# A minibinder against a Reichenbachiellaceae cupin protein

The starting design is an 86-residue minibinder that rests its strands and loops against a cupin domain-containing protein from Reichenbachiellaceae. Every structure and binding outcome described here is computed, not measured.

Target sequence: MEVIRSIKSELIDSNRPIAKAIHKTDCGSTMCIGFNREMKLNEHVTHKPTTLLVLYGSIIYSEKAKTLQLDQLDQYKIPISMPHTVEAREDSMILLMQG

Starting design: NDKEKKVFESKQGSVPLTRKEIEKFLSVLRKMKKEEKKVGVFDVGNGFIHIEYDPDEGEVDVIYMPNLIADGSIDEVIELLEKLLQ

The binder's I63, M65, P66 and L68 cover a largely nonpolar patch that includes target A19, M31, I33, L41 and L96. Around it, binder D43 pairs with target R16, E52 with target K20, and D61 and D71 with target K24. Each candidate makes one or two swaps in the parent sequence, the best binder so far, and is compared with it.

## The central strands and a helix

What does E52->N do on the fourth strand?

Result: It is predicted to strengthen binding, and the candidate becomes the parent. E52 forms a salt bridge with target K20 but lies near the like charge of target E10. Neutral asparagine loses both and hydrogen-bonds to the backbone of target A19, while binder H50 settles against target I18. Less repulsion and a backbone bond probably outweigh the salt bridge.

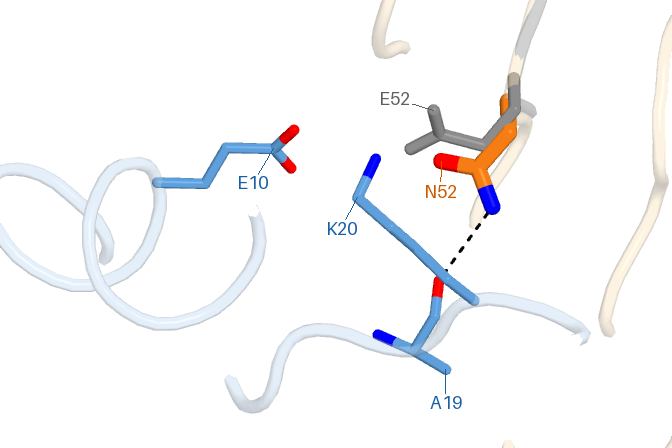
E52->N beside target E10, A19 and K20, with the old side chain gray, the new one orange and target residues blue. The close-ups each come from a single predicted structure, whose polar contacts are dashed; some don't hold up in repeat predictions, and the text doesn't count them.

How does I78->M fare in the second helix?

Result: The modelled interaction is about the same, so the parent stays. Neither side chain makes steady contact with the target.

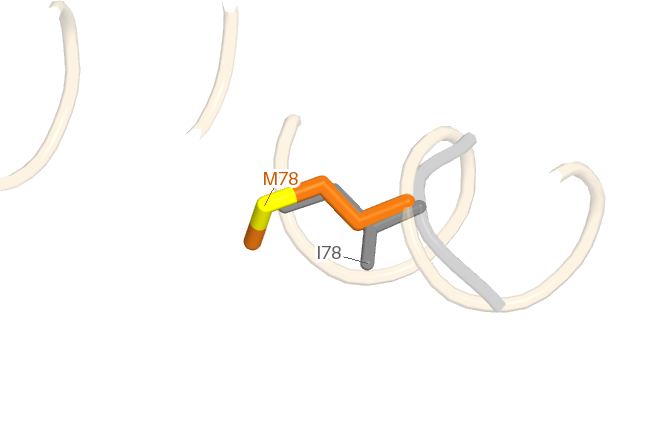
I78->M, with no target residue close enough to draw.

What happens with H50->R and L68->F together?

Result: Predicted affinity is higher, and both swaps carry forward. R50 keeps histidine's contact with target I18 and adds a salt bridge to target E10 and a hydrogen bond to the A19 backbone, despite nearing positive K20. On the sixth strand, F68 extends leucine's contact with target K24 to A21, S29 and M31. This candidate alone cannot divide the credit.

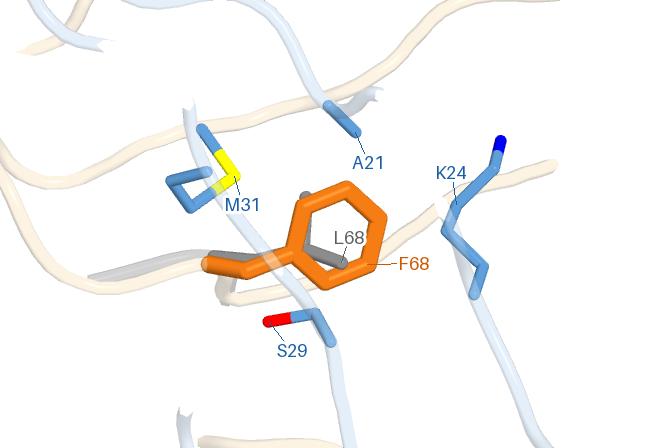
L68->F with target A21, K24, S29 and M31.

What about pairing D43->E with N52->T?

Result: This is a large predicted loss, and neither swap is kept. E43, on the third strand, preserves the salt bridge to target R16, whereas T52 loses the bond to target A19 and has no steady contact. That makes threonine the likelier cause, though it is not tested alone.

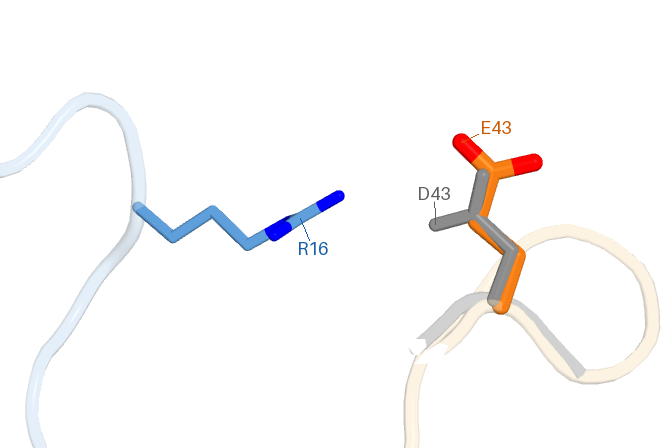
D43->E beside target R16.

How does N52->R compare?

Result: The modelled interaction gets much weaker, so N52 stays. Arginine gives up the bond to target A19 and presses against target K20, a like charge. Binder D61 also loses its salt bridge to target K24. Repulsion and the missing bonds plausibly explain the loss.

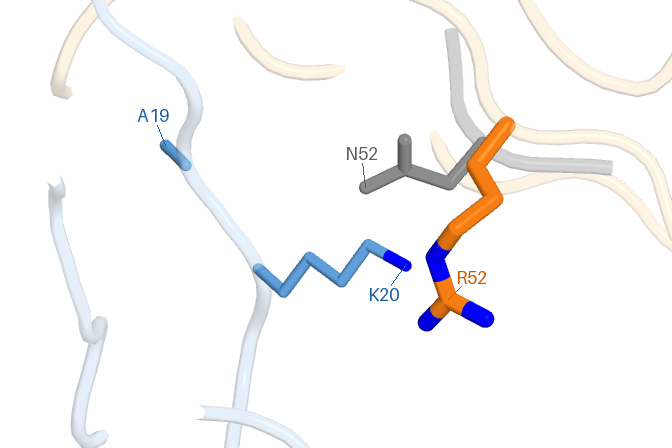
N52->R with target A19 and K20.

Does L80->K in the second helix change anything?

Result: Predicted affinity holds level, and the swap is dropped. Position 80 has no lasting target contact, whether nonpolar or charged.

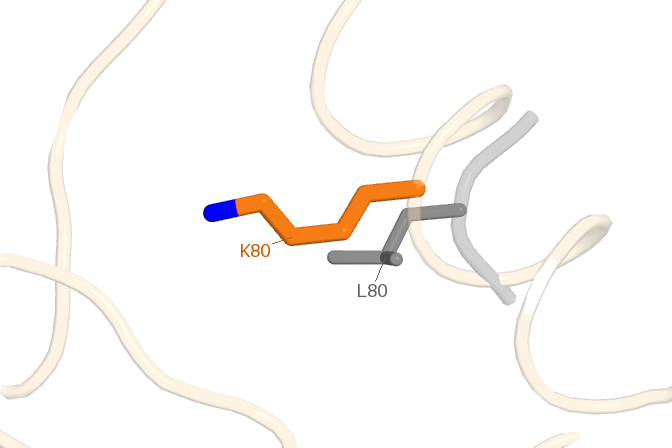
L80->K, with no target residue near enough to show.

## The edge facing target R16

What follows from F48->M on the fourth strand?

Result: It is predicted to be harmless, but the parent stays. Phenylalanine lies against target R16 and P17, methionine against R16 only. Binder V41 and D43 lose hold of R16 and binder N46 loses its bond to target N42, while binder Q12 gains contacts with target G28 and K48. These changes may offset each other.

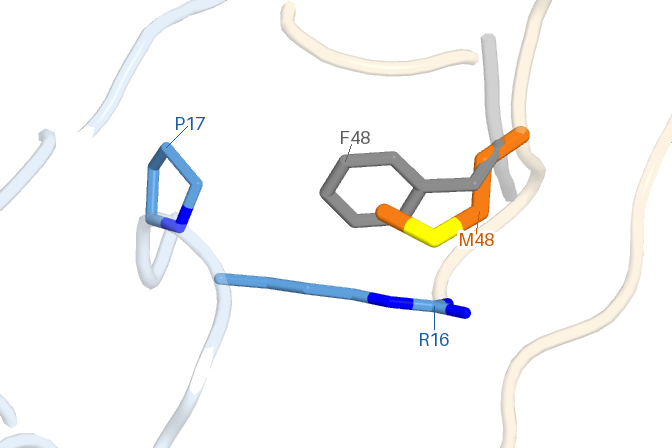
F48->M with target R16 and P17.

What do V39->F and D43->E do on the third strand?

Result: There is no clear predicted gain or loss, and neither is kept. F39 leans on target E10, which valine only grazes, and E43 maintains the salt bridge to target R16. Glutamate seems tolerable here, adding to the suspicion of T52 in the earlier pair.

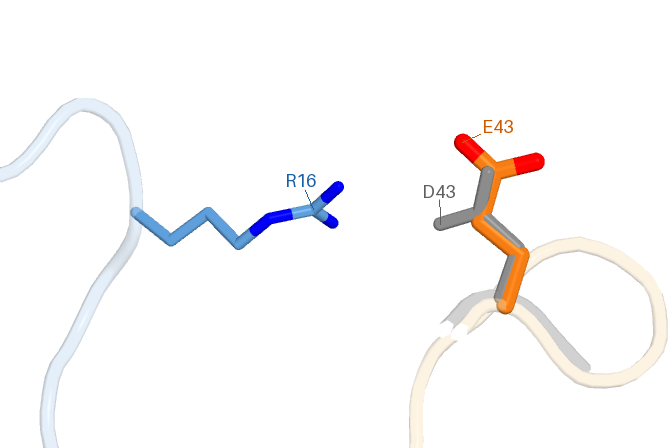
D43->E next to target R16.

## The nonpolar patch and its surroundings

How does the loop swap P66->Q fare?

Result: Predicted binding is essentially unchanged, so proline stays. Glutamine keeps proline's contacts with target L41, H44 and L96 and adds hydrogen bonds to target H44, H84 and Q98. Perhaps cancelling this, binder M65 leaves target P17 and A19, and binder N67 loses its bond to Q98.

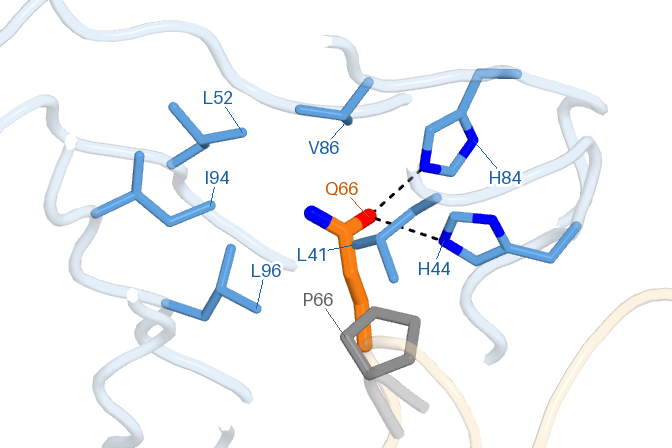
P66->Q among target L41, H44, L52, H84, V86, I94 and L96.

What does the reversal F68->L do?

Result: The modelled interaction gets stronger, making this the parent. Leucine loses target A21 but retains K24, S29 and M31. Binder Q12 gains a bond to the backbone of target D26, and binder D61 packs against target K24, so the smaller side chain may let its neighbours sit closer. This candidate differs from the E52->N candidate only by R50, which credits arginine with the earlier gain.

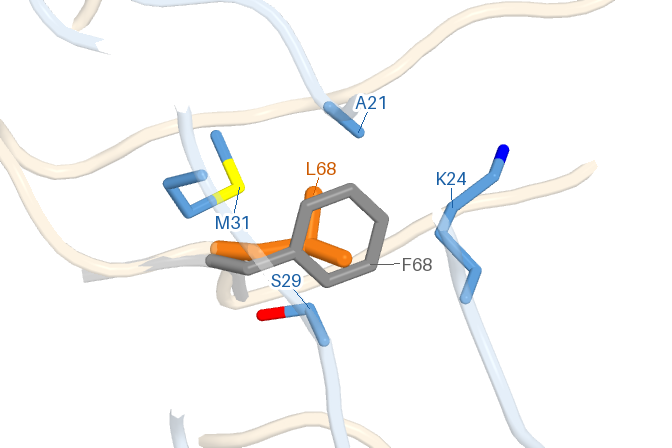
F68->L with target A21, K24, S29 and M31.

Does V41->I on the third strand matter?

Result: The swap is predicted to be neutral and is not adopted. Both side chains rest on target R16, and the extra carbon finds no new partner.

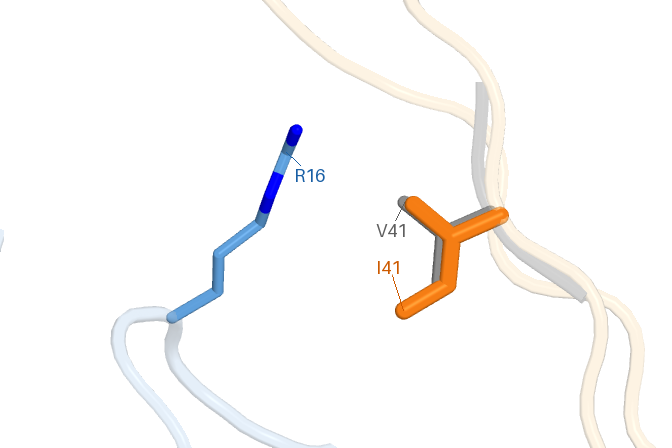
V41->I beside target R16.

And F42->L, next along the strand?

Result: Predicted affinity stays about the same, as does the parent. Neither residue steadily touches the target, and binder L68 loses contact with target M31 at no evident cost.

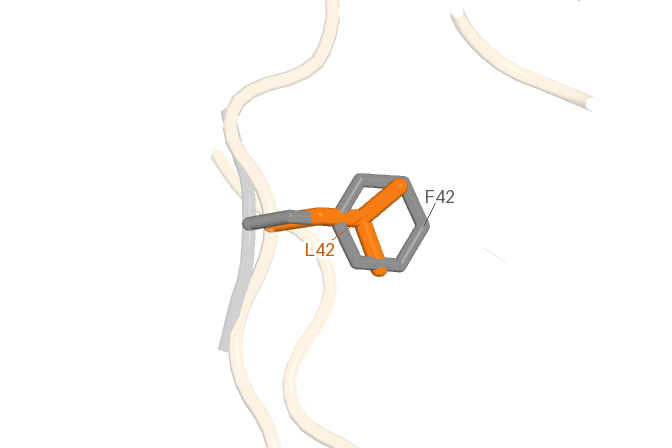
F42->L, with no target residue within drawing range.

What comes of D43->V with L68->F?

Result: The pair is predicted to weaken binding greatly and is discarded. Valine cannot form the salt bridge and scarcely reaches target R16. F68 regains target A21, but binder Q12 loses its bonds to target T25, D26 and K48. Phenylalanine has already compared poorly with leucine, so valine's share is uncertain.

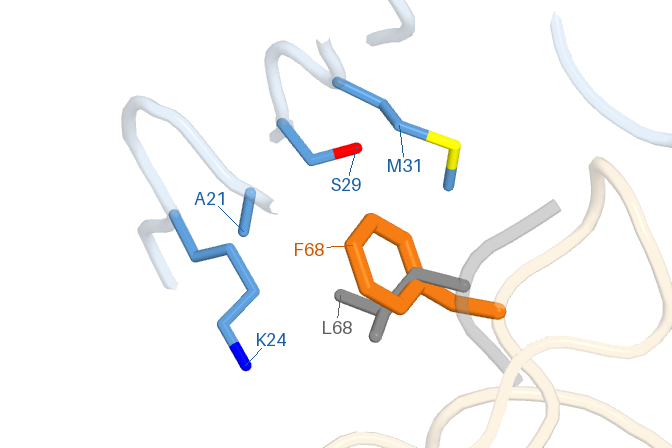
L68->F against target A21, K24, S29 and M31.

What does P66->Q do now that position 68 is leucine?

Result: Predicted affinity is far lower, and proline remains. This time glutamine forms no hydrogen bonds and leaves target H44 and L96, touching A19, I33 and L41. Binder M65 shifts from target P17, A19 and L41 to N42 and H44. An unpaired polar group and a rearranged loop may be the cost, which would explain why the same swap is neutral when it finds partners.

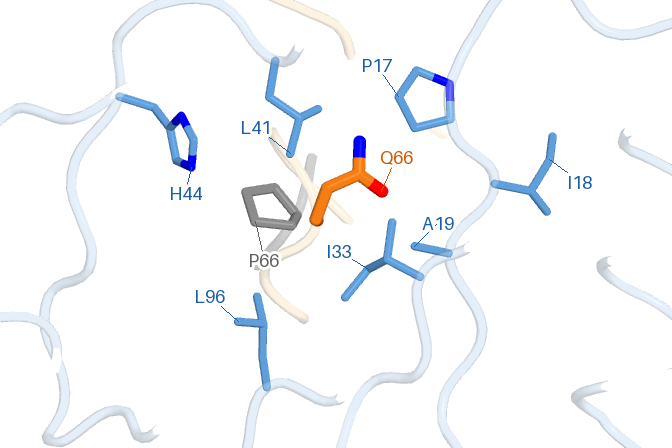
P66->Q with target P17, I18, A19, I33, L41, H44 and L96.

How does D71->Y fare on the sixth strand?

Result: The modelled interaction is little changed, and the parent stands. Tyrosine trades the salt bridge with target K24 for packing against K24 and T25, while binder Q12 loses its bonds to target T25 and D26.

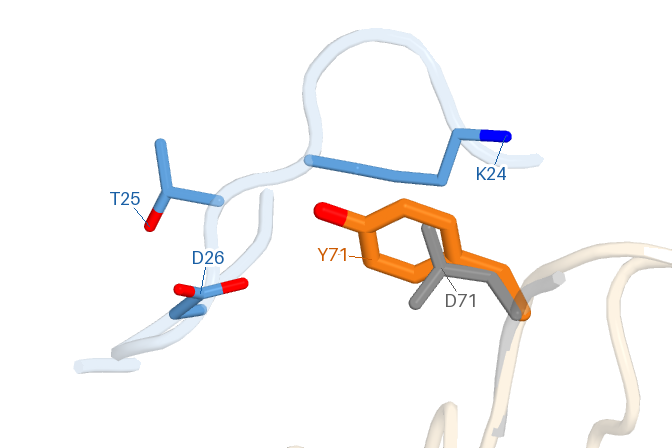
D71->Y near target K24, T25 and D26.

What happens when F48->M joins I63->M?

Result: The combination is predicted to be harmful and is set aside. M48 still touches target R16, and M63, on the fifth strand, still touches target A19 and M31. Only binder L68's contact with M31 disappears, which explains little. Since F48->M is neutral in an earlier parent, losing the branched isoleucine is the likelier cause, though unproven.

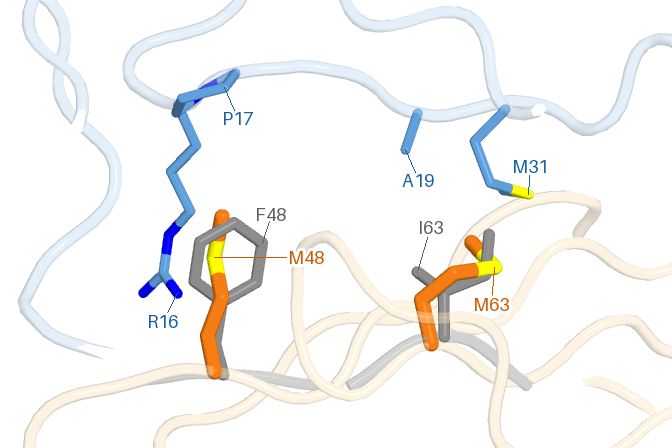
I63->M and F48->M with target R16, P17, A19 and M31.

What is the effect of D71->W?

Result: Predicted binding is comparable, so aspartate stays. Tryptophan lies against target K24 without the salt bridge, and binder Q12 again loses its bonds to target T25 and D26. As with tyrosine, a ring against the lysine's carbon chain may compensate.

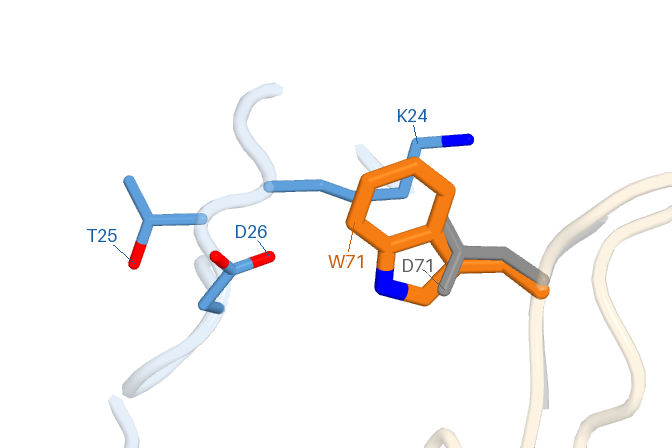
D71->W near target K24, T25 and D26.

## What the target wants from a binder

The best design carries E52->N and H50->R. Its interface is modelled with confidence, and its predicted binding is far stronger than the start's.

Final design: NDKEKKVFESKQGSVPLTRKEIEKFLSVLRKMKKEEKKVGVFDVGNGFIRINYDPDEGEVDVIYMPNLIADGSIDEVIELLEKLLQ

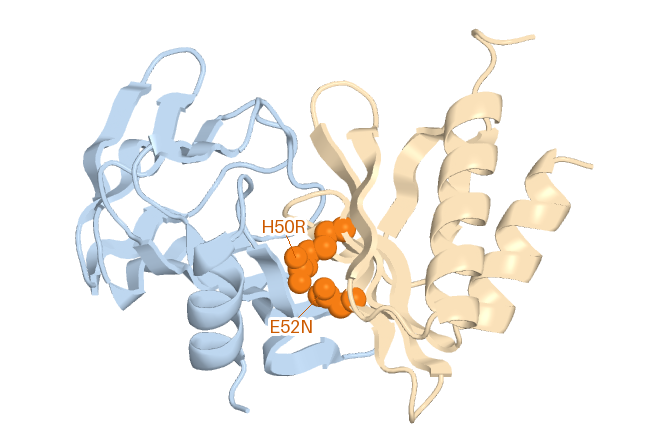
The final complex, with the target pale blue, the binder pale orange and side chains that differ from the start as orange spheres.

The predictions favor binder N52 and R50, both bonding to the backbone of target A19, with arginine also pairing with target E10. Position 52 does best with a neutral amide, ahead of either charge tried.

Over the nonpolar patch, they favor keeping binder I63, M65, P66 and L68. Leucine beats phenylalanine at 68 despite touching fewer residues, and proline is more dependable than glutamine at 66.

Facing target R16, an acid at binder 43 and nonpolar side chains at 41 and 48 are the safer choices. Binder D61 and D71 pair with target K24, although 71 also accepts an aromatic ring. Binder Q12, N46 and N67 add hydrogen bonds but are never varied, and the swaps at 42, 78 and 80 make little predicted difference.

The predictions argue against arginine at 52 and, less certainly because they come in pairs, against threonine at 52, valine at 43 and methionine at 63.